# Fitting a minibinder to a thioredoxin surface

How does a small protein hold on to a surface made mostly of loops? This site on a thioredoxin family protein from Cytophagaceae mixes aromatic rings and prolines with acidic side chains and exposed backbone. A binder has to cover the greasy parts without stranding the polar ones.

The target sequence: MKKLLSILFLALLTLPAFAEGDGVNFFEGSFRQALAKAKKEKKMVMLDAYTSWCGPCKVLKNKVFPNKELGAYINEHFVSIGVDMEAGEGPALANMYPVEGYPTILFLDASGKIKKKVLGLPQGGAKELLGVAKNIK

The starting binder, 65 residues long: MIILEILDYLEERVKEEIRRYYEENPKEVKIEGEEYYQFDYESPELRILWRMLRIVYKLKEIVEA

Computed backbone of the complex, before any changes:
Amino acid sequence: MKKLLSILFLALLTLPAFAEGDGVNFFEGSFRQALAKAKKEKKMVMLDAYTSWCGPCKVLKNKVFPNKELGAYINEHFVSIGVDMEAGEGPALANMYPVEGYPTILFLDASGKIKKKVLGLPQGGAKELLGVAKNIK
Amino acid sequence: MIILEILDYLEERVKEEIRRYYEENPKEVKIEGEEYYQFDYESPELRILWRMLRIVYKLKEIVEA
Repeated sequence: MKKLLSILFLALLTLPAFAEGDGVNFFEGSFRQALAKAKKEKKMVMLDAYTSWCGPCKVLKNKVFPNKELGAYINEHFVSIGVDMEAGEGPALANMYPVEGYPTILFLDASGKIKKKVLGLPQGGAKELLGVAKNIK
Repeated sequence: MIILEILDYLEERVKEEIRRYYEENPKEVKIEGEEYYQFDYESPELRILWRMLRIVYKLKEIVEA
């Protein structure tokens, strides 16, 4: 049994370098389910409010959210959900969370209250967004 | 029925104007040294168009309820 523990420890050392998270992981479910998960896990919610015809929305998804440092922090502290504000539950959420344009990133507490709103592309990219997320109180 | 058709038409017209404004007046953003473009959210015209679009969405929600 002690040799088995040594083999397990050595196997753990030979695992590839932890390339955990290819950026922000998005929850696959409803907004209500995202809030419930955040409450259960004592996390906040990051809502990516977008539309399918919005070019800058695609830049955010393809160039900002894949950042690994951002993903590591966001995945630990937030339940992230992307919502097309023109499809599914999106129109109802657009009425609940009026925004000045897209994309808008909403940082919410687990009750759904807005703690911070980021309109458009962050000028400093993922590092700026990471700083915003770390300073929410 | 006919009010939903009117709202669909207005929605498409407002989106076309927003897209046209973006294509004519893109605002540059540099992300990790690369150039990208976004809406000029400070533009009074664009702010009005976004508000109009949100009003159309709200009306469609009411009509479809």

Each mutant is built on the running best and compared with it. All structures and binding outcomes here are computed, not measured.

## 1. L46H/W50M/R54N

Grafting L46H/W50M/R54N onto the starting design greatly improves its predicted grip. In the binder's second helix, Met50 keeps tryptophan's contacts with the target's Glu100, Gly101 and Tyr102 but leaves target Trp53. Asn54 trades packing on target Pro98 for a hydrogen bond to the Val99 backbone, while His46 only grazes the same loop. The credit cannot be divided, and all three substitutions carry forward.

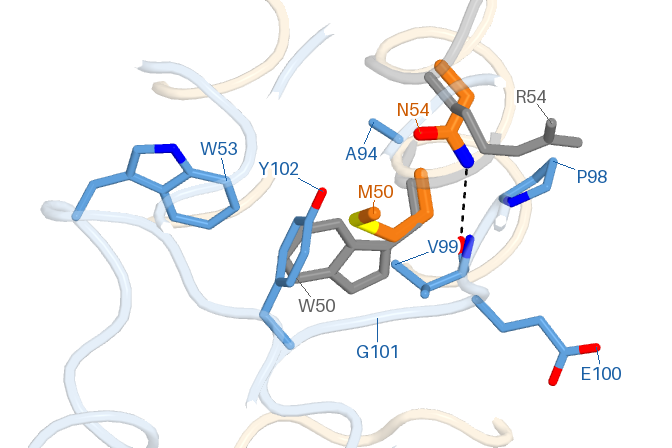
W50M and R54N near target Trp53 and Pro98 through Tyr102, with old side chains gray, new ones orange and target residues blue. Throughout, dashed lines are the polar contacts of just the one model drawn; only those that persist from model to model count as bonds in the text.

## 2. Y57R

Relative to the running best, Y57R makes a poorer predicted binder. Tyr57, in the second helix, packs on and hydrogen-bonds to target Glu86. Arginine makes a salt bridge there and adds hydrogen bonds, but binder Met50 loses target Tyr102 and binder Leu53 loses target Trp53. The polar gains apparently do not repay the lost packing.

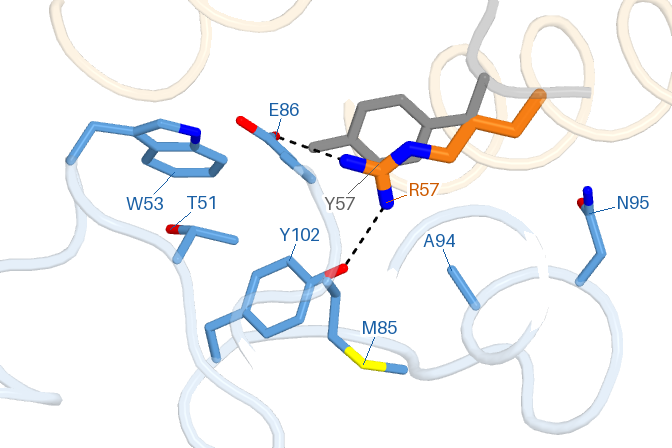
Y57R with target Trp53, Glu86, Asn95 and Tyr102.

## 3. Q38A

For the Q38A variant, modelled binding strength falls sharply. Gln38, on the binder's second strand, packs on target Pro56 and Leu121 and hydrogen-bonds to the Leu121 backbone. Alanine keeps only Pro56. Contacts also shift along the first helix, but the missing hydrogen bond is a likely cause.

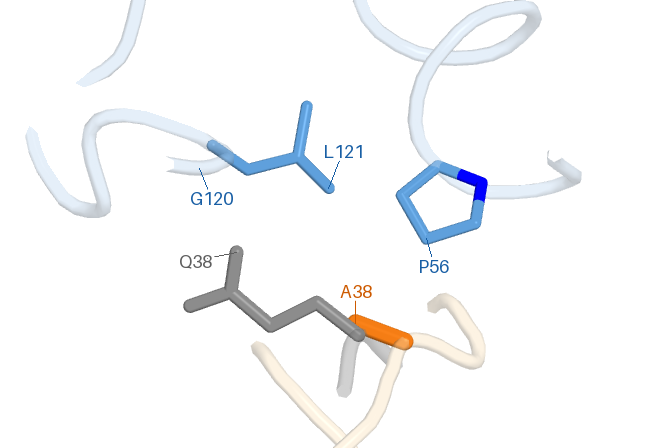
Q38A with target Pro56, Gly120 and Leu121.

## 4. Q38H/F39Y/Y57R

In the Q38H/F39Y/Y57R variant, the predicted bond with the target is far weaker. No reliable pose emerges, so the new contacts are unknown. The mutant replaces Gln38, alters the binder loop residue lying on target Trp53, Cys54 and Pro56, and repeats the unfavorable Y57R.

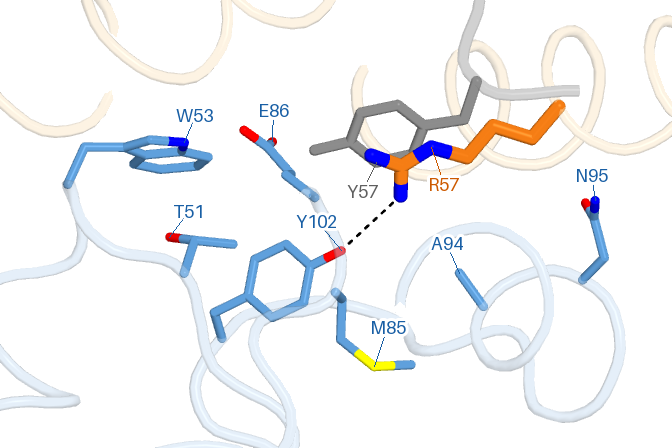
Y57R with target Trp53, Glu86, Asn95 and Tyr102.

## 5. K30Q/Y37G/N54D

Grafting on K30Q/Y37G/N54D loosens the predicted grip. Binder Gln30 gains a backbone hydrogen bond with target Gly124, and position 37 remains marginal. Asp54 loses the bond to target Val99, and binder Met50 slips off target Glu100 and Gly101. Aspartate lacks asparagine's hydrogen-bond donor, which may matter, although glycine could also unsettle the second strand.

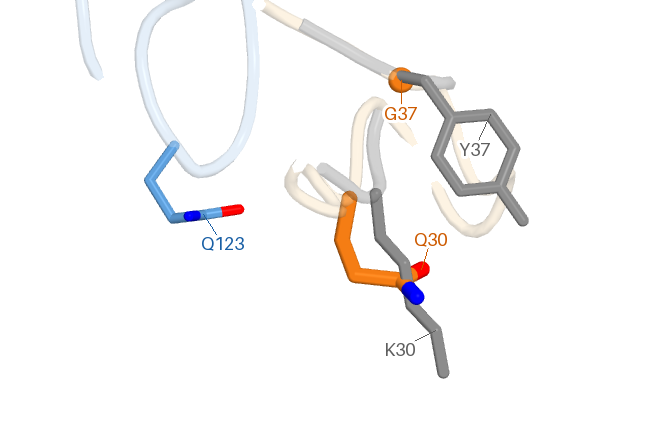
K30Q and Y37G with target Gln123.

## 6. E11Q

E11Q makes a better predicted binder than the running best. Glu11, in the first helix, sits close to another negative charge, target Glu86. Glutamine is similar in size but neutral, and makes only faint contact, so the gain probably comes from relieving repulsion. E11Q carries forward.

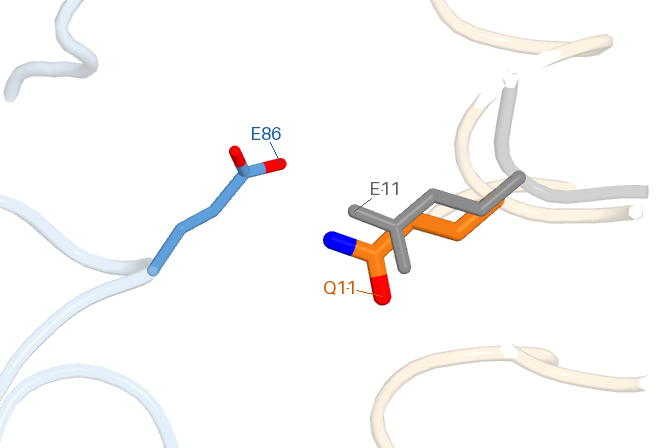
E11Q beside target Glu86.

## 7. I31F/Q38A/K58A

For I31F/Q38A/K58A, computed binding strength drops steeply. Before the change, binder Ile31 packs on target Leu121 and Gly125, and binder Lys58 hydrogen-bonds through its backbone to target Asn95. The mutant cannot be placed with confidence. Q38A is costly alone, so this says little about its companions.

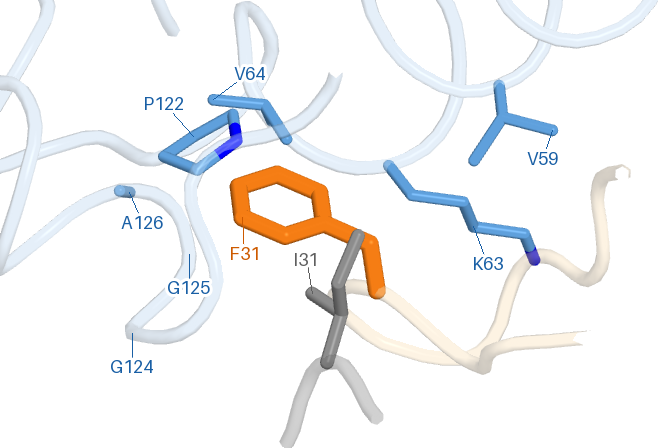
I31F, laid onto the earlier design's pose, near target Val59, Lys63, Val64 and Gly125.

## 8. F39P

In the F39P variant, the modelled bond is stronger than in the running best. Phe39 packs on target Cys54 and Pro56, whereas proline merely brushes Pro56. In the binder's first helix, however, Tyr22 gains target Trp53 and Cys54, and Arg19 gains Trp53. Binder Lys15 and Leu53 leave that tryptophan, and Lys15 loses its salt bridge to target Glu86. A smaller, stiffer loop residue may let the helix settle more favorably. F39P carries forward.

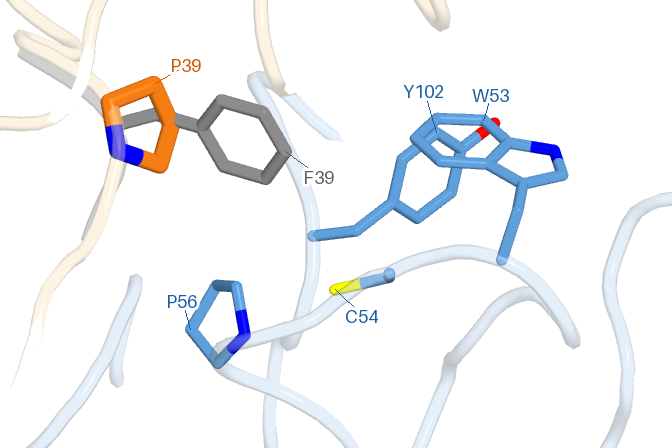
F39P with target Trp53, Cys54, Pro56 and Tyr102.

## 9. Q38W

Grafting on Q38W greatly loosens the predicted grip. Tryptophan spreads over target Pro56, Gly120, Leu121 and Gln123, and binder Glu34 gains a salt bridge to target Lys63. Yet the hydrogen bond to the Leu121 backbone disappears, as it does with alanine. Extra surface seems a poor replacement for a well-placed amide.

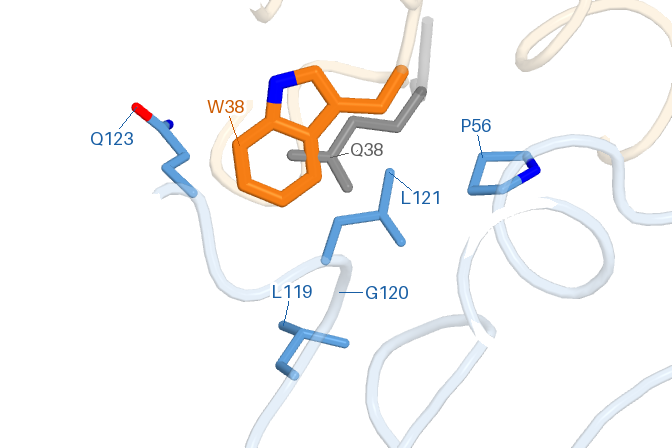
Q38W with target Pro56, Gly120, Leu121 and Gln123.

## 10. Q38A/M50A/E61P

Relative to the running best, Q38A/M50A/E61P is a much poorer predicted binder. Ala38 again lacks the bond to target Leu121. Where Met50 covers target Val99 through Tyr102, alanine reaches only Glu100. Pro61 largely lets go of target Asn95 and may distort its own helix. Any of these could contribute.

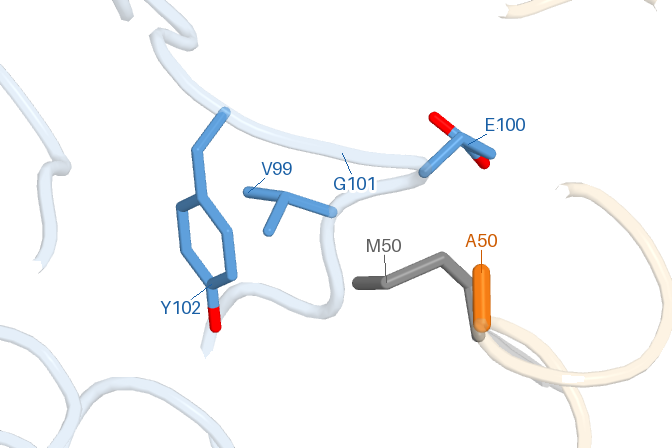
M50A beside target Val99 through Tyr102.

## 11. K30E

For K30E, predicted binding strength stays about the same. Lysine and glutamate alike only skim target Gln123 from the first strand, which probably explains why reversing the charge matters so little. The running best keeps Lys30.

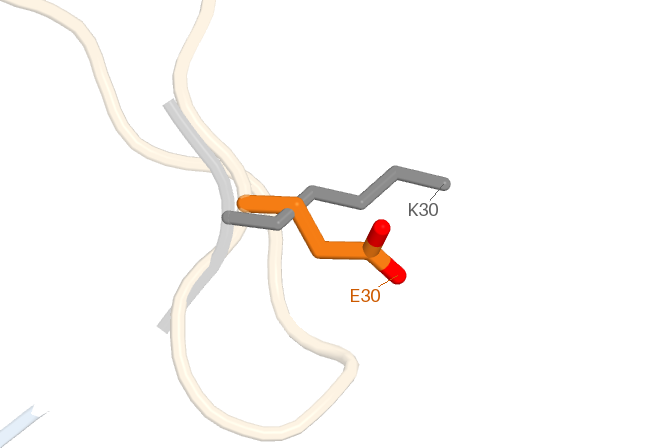
K30E, with no target residue close enough to draw.

## 12. M1N/Y36V/M50F

In M1N/Y36V/M50F, the computed bond is about as strong as in the running best. Binder Phe50 covers the same target stretch as methionine. Val36 keeps target Val59 but loses Lys63, which binder Glu34 now touches, and position 1 stays off the interface. These changes look tolerable together, but none is kept.

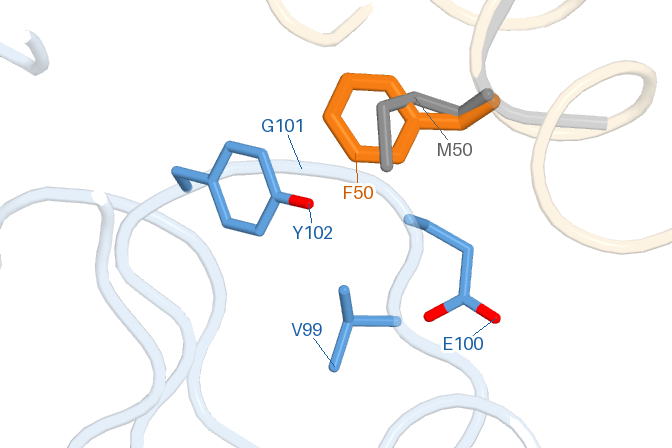
M50F beside target Val99 through Tyr102.

## 13. I18K

Grafting on I18K sharply loosens the predicted grip. Ile18, in the first helix, packs on target Trp53. Lysine keeps that contact and adds target Tyr102, while binder Asn54 loses target Pro98. The contacts hardly explain so large a drop; burying a charge among aromatic rings may be the cost.

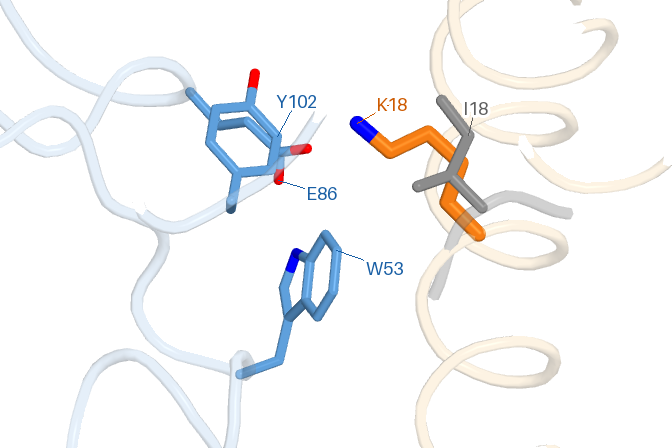
I18K with target Trp53, Glu86 and Tyr102.

## 14. Y22Q/I31F/E61M

Y22Q/I31F/E61M makes a poorer predicted binder. Binder Tyr22 packs on target Trp53, Cys54 and Tyr102 and hydrogen-bonds to the Tyr102 backbone; glutamine holds none of these. Phe31 trades target Leu121 for Lys63, Val64 and nearby glycines, and Met61 adds target Pro91 and Ala92. Losing the tyrosine is a plausible cause, though it is not tested alone.

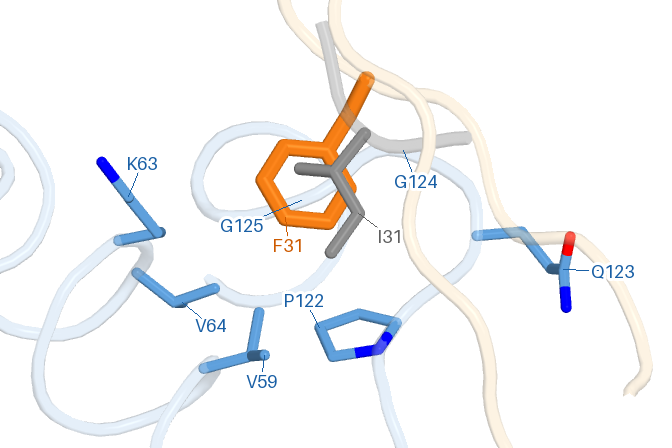
I31F near target Lys63, Val64, Gly124 and Gly125.

## 15. P39E

For P39E, modelled binding strength shrinks. Glutamate makes no lasting target contact, and the first helix shifts back: binder Lys15 regains target Trp53 and Glu86, while Arg19 and Tyr22 leave Trp53. This supports the idea that proline helps indirectly, by shaping the binder's loop.

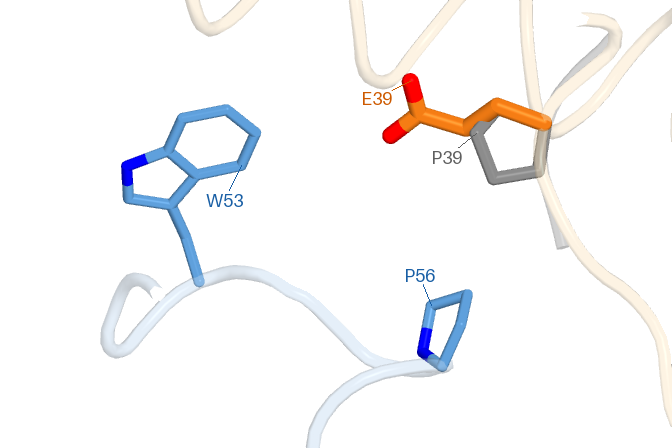
P39E with target Trp53 and Pro56.

## 16. R19V

In the R19V variant, the predicted bond is weaker. Valine still touches target Trp53, but binder Tyr22 loses Trp53 and Cys54 as binder Lys15 and Leu53 return to the tryptophan. Arginine's long side chain may suit the ring better and help position the first helix.

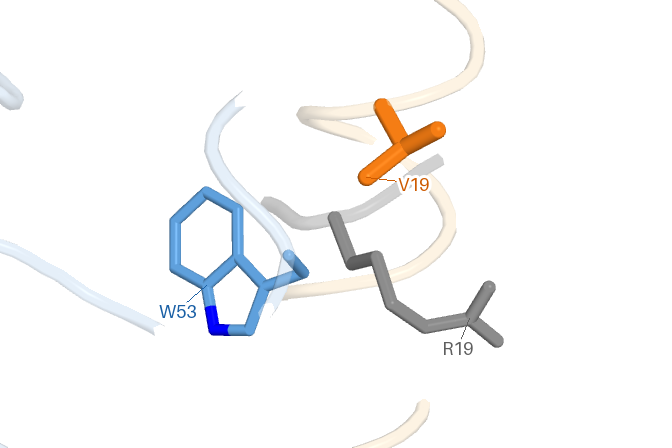
R19V beside target Trp53.

## 17. L53W

Grafting on L53W loosens the predicted grip. Leu53, in the second helix, only grazes target Tyr102. Tryptophan packs on target Glu86 and Tyr102 and hydrogen-bonds to the latter, while binder Asn54 loses target Pro98. Crowding is possible, but the contacts do not clearly explain the loss.

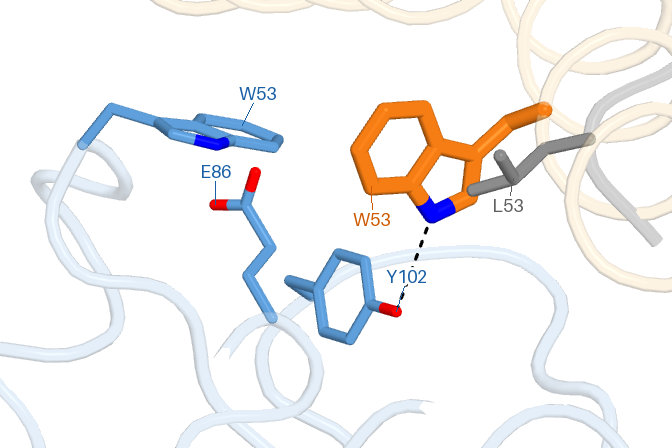
L53W with target Trp53, Glu86 and Tyr102.

## What this target wants

The best design overall is mutant 8, carrying E11Q/F39P/L46H/W50M/R54N. It is predicted to bind far better than the start, with a confidently modelled interface.

Its sequence: MIILEILDYLQERVKEEIRRYYEENPKEVKIEGEEYYQPDYESPEHRILMRMLNIVYKLKEIVEA

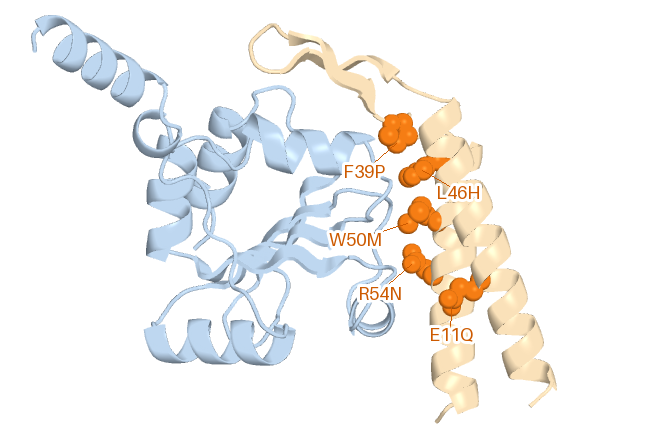
The final complex, with the target pale blue, the binder pale orange and side chains that differ from the start as orange spheres.

The predictions favor binder groups that meet the target's exposed backbone, above all Gln38 at target Leu121. Binder Asn54 does likewise at target Val99, as do binder Tyr22 and the untested Tyr41 at target Tyr102.

Around target Trp53, they favor hydrophobic Ile18, long Arg19 and aromatic Tyr22, with Pro39 in the binder's loop. Binder position 50 appears to suit methionine or phenylalanine against target Val99 through Tyr102. Near target Glu86, neutral Gln11 is preferred to glutamate, and Tyr57 to arginine.

The changes to avoid, by these predictions, are replacing Gln38, putting lysine at binder position 18 or glutamate at 39, and swapping in tryptophan at 53. On this surface, more contact does not reliably mean better predicted binding.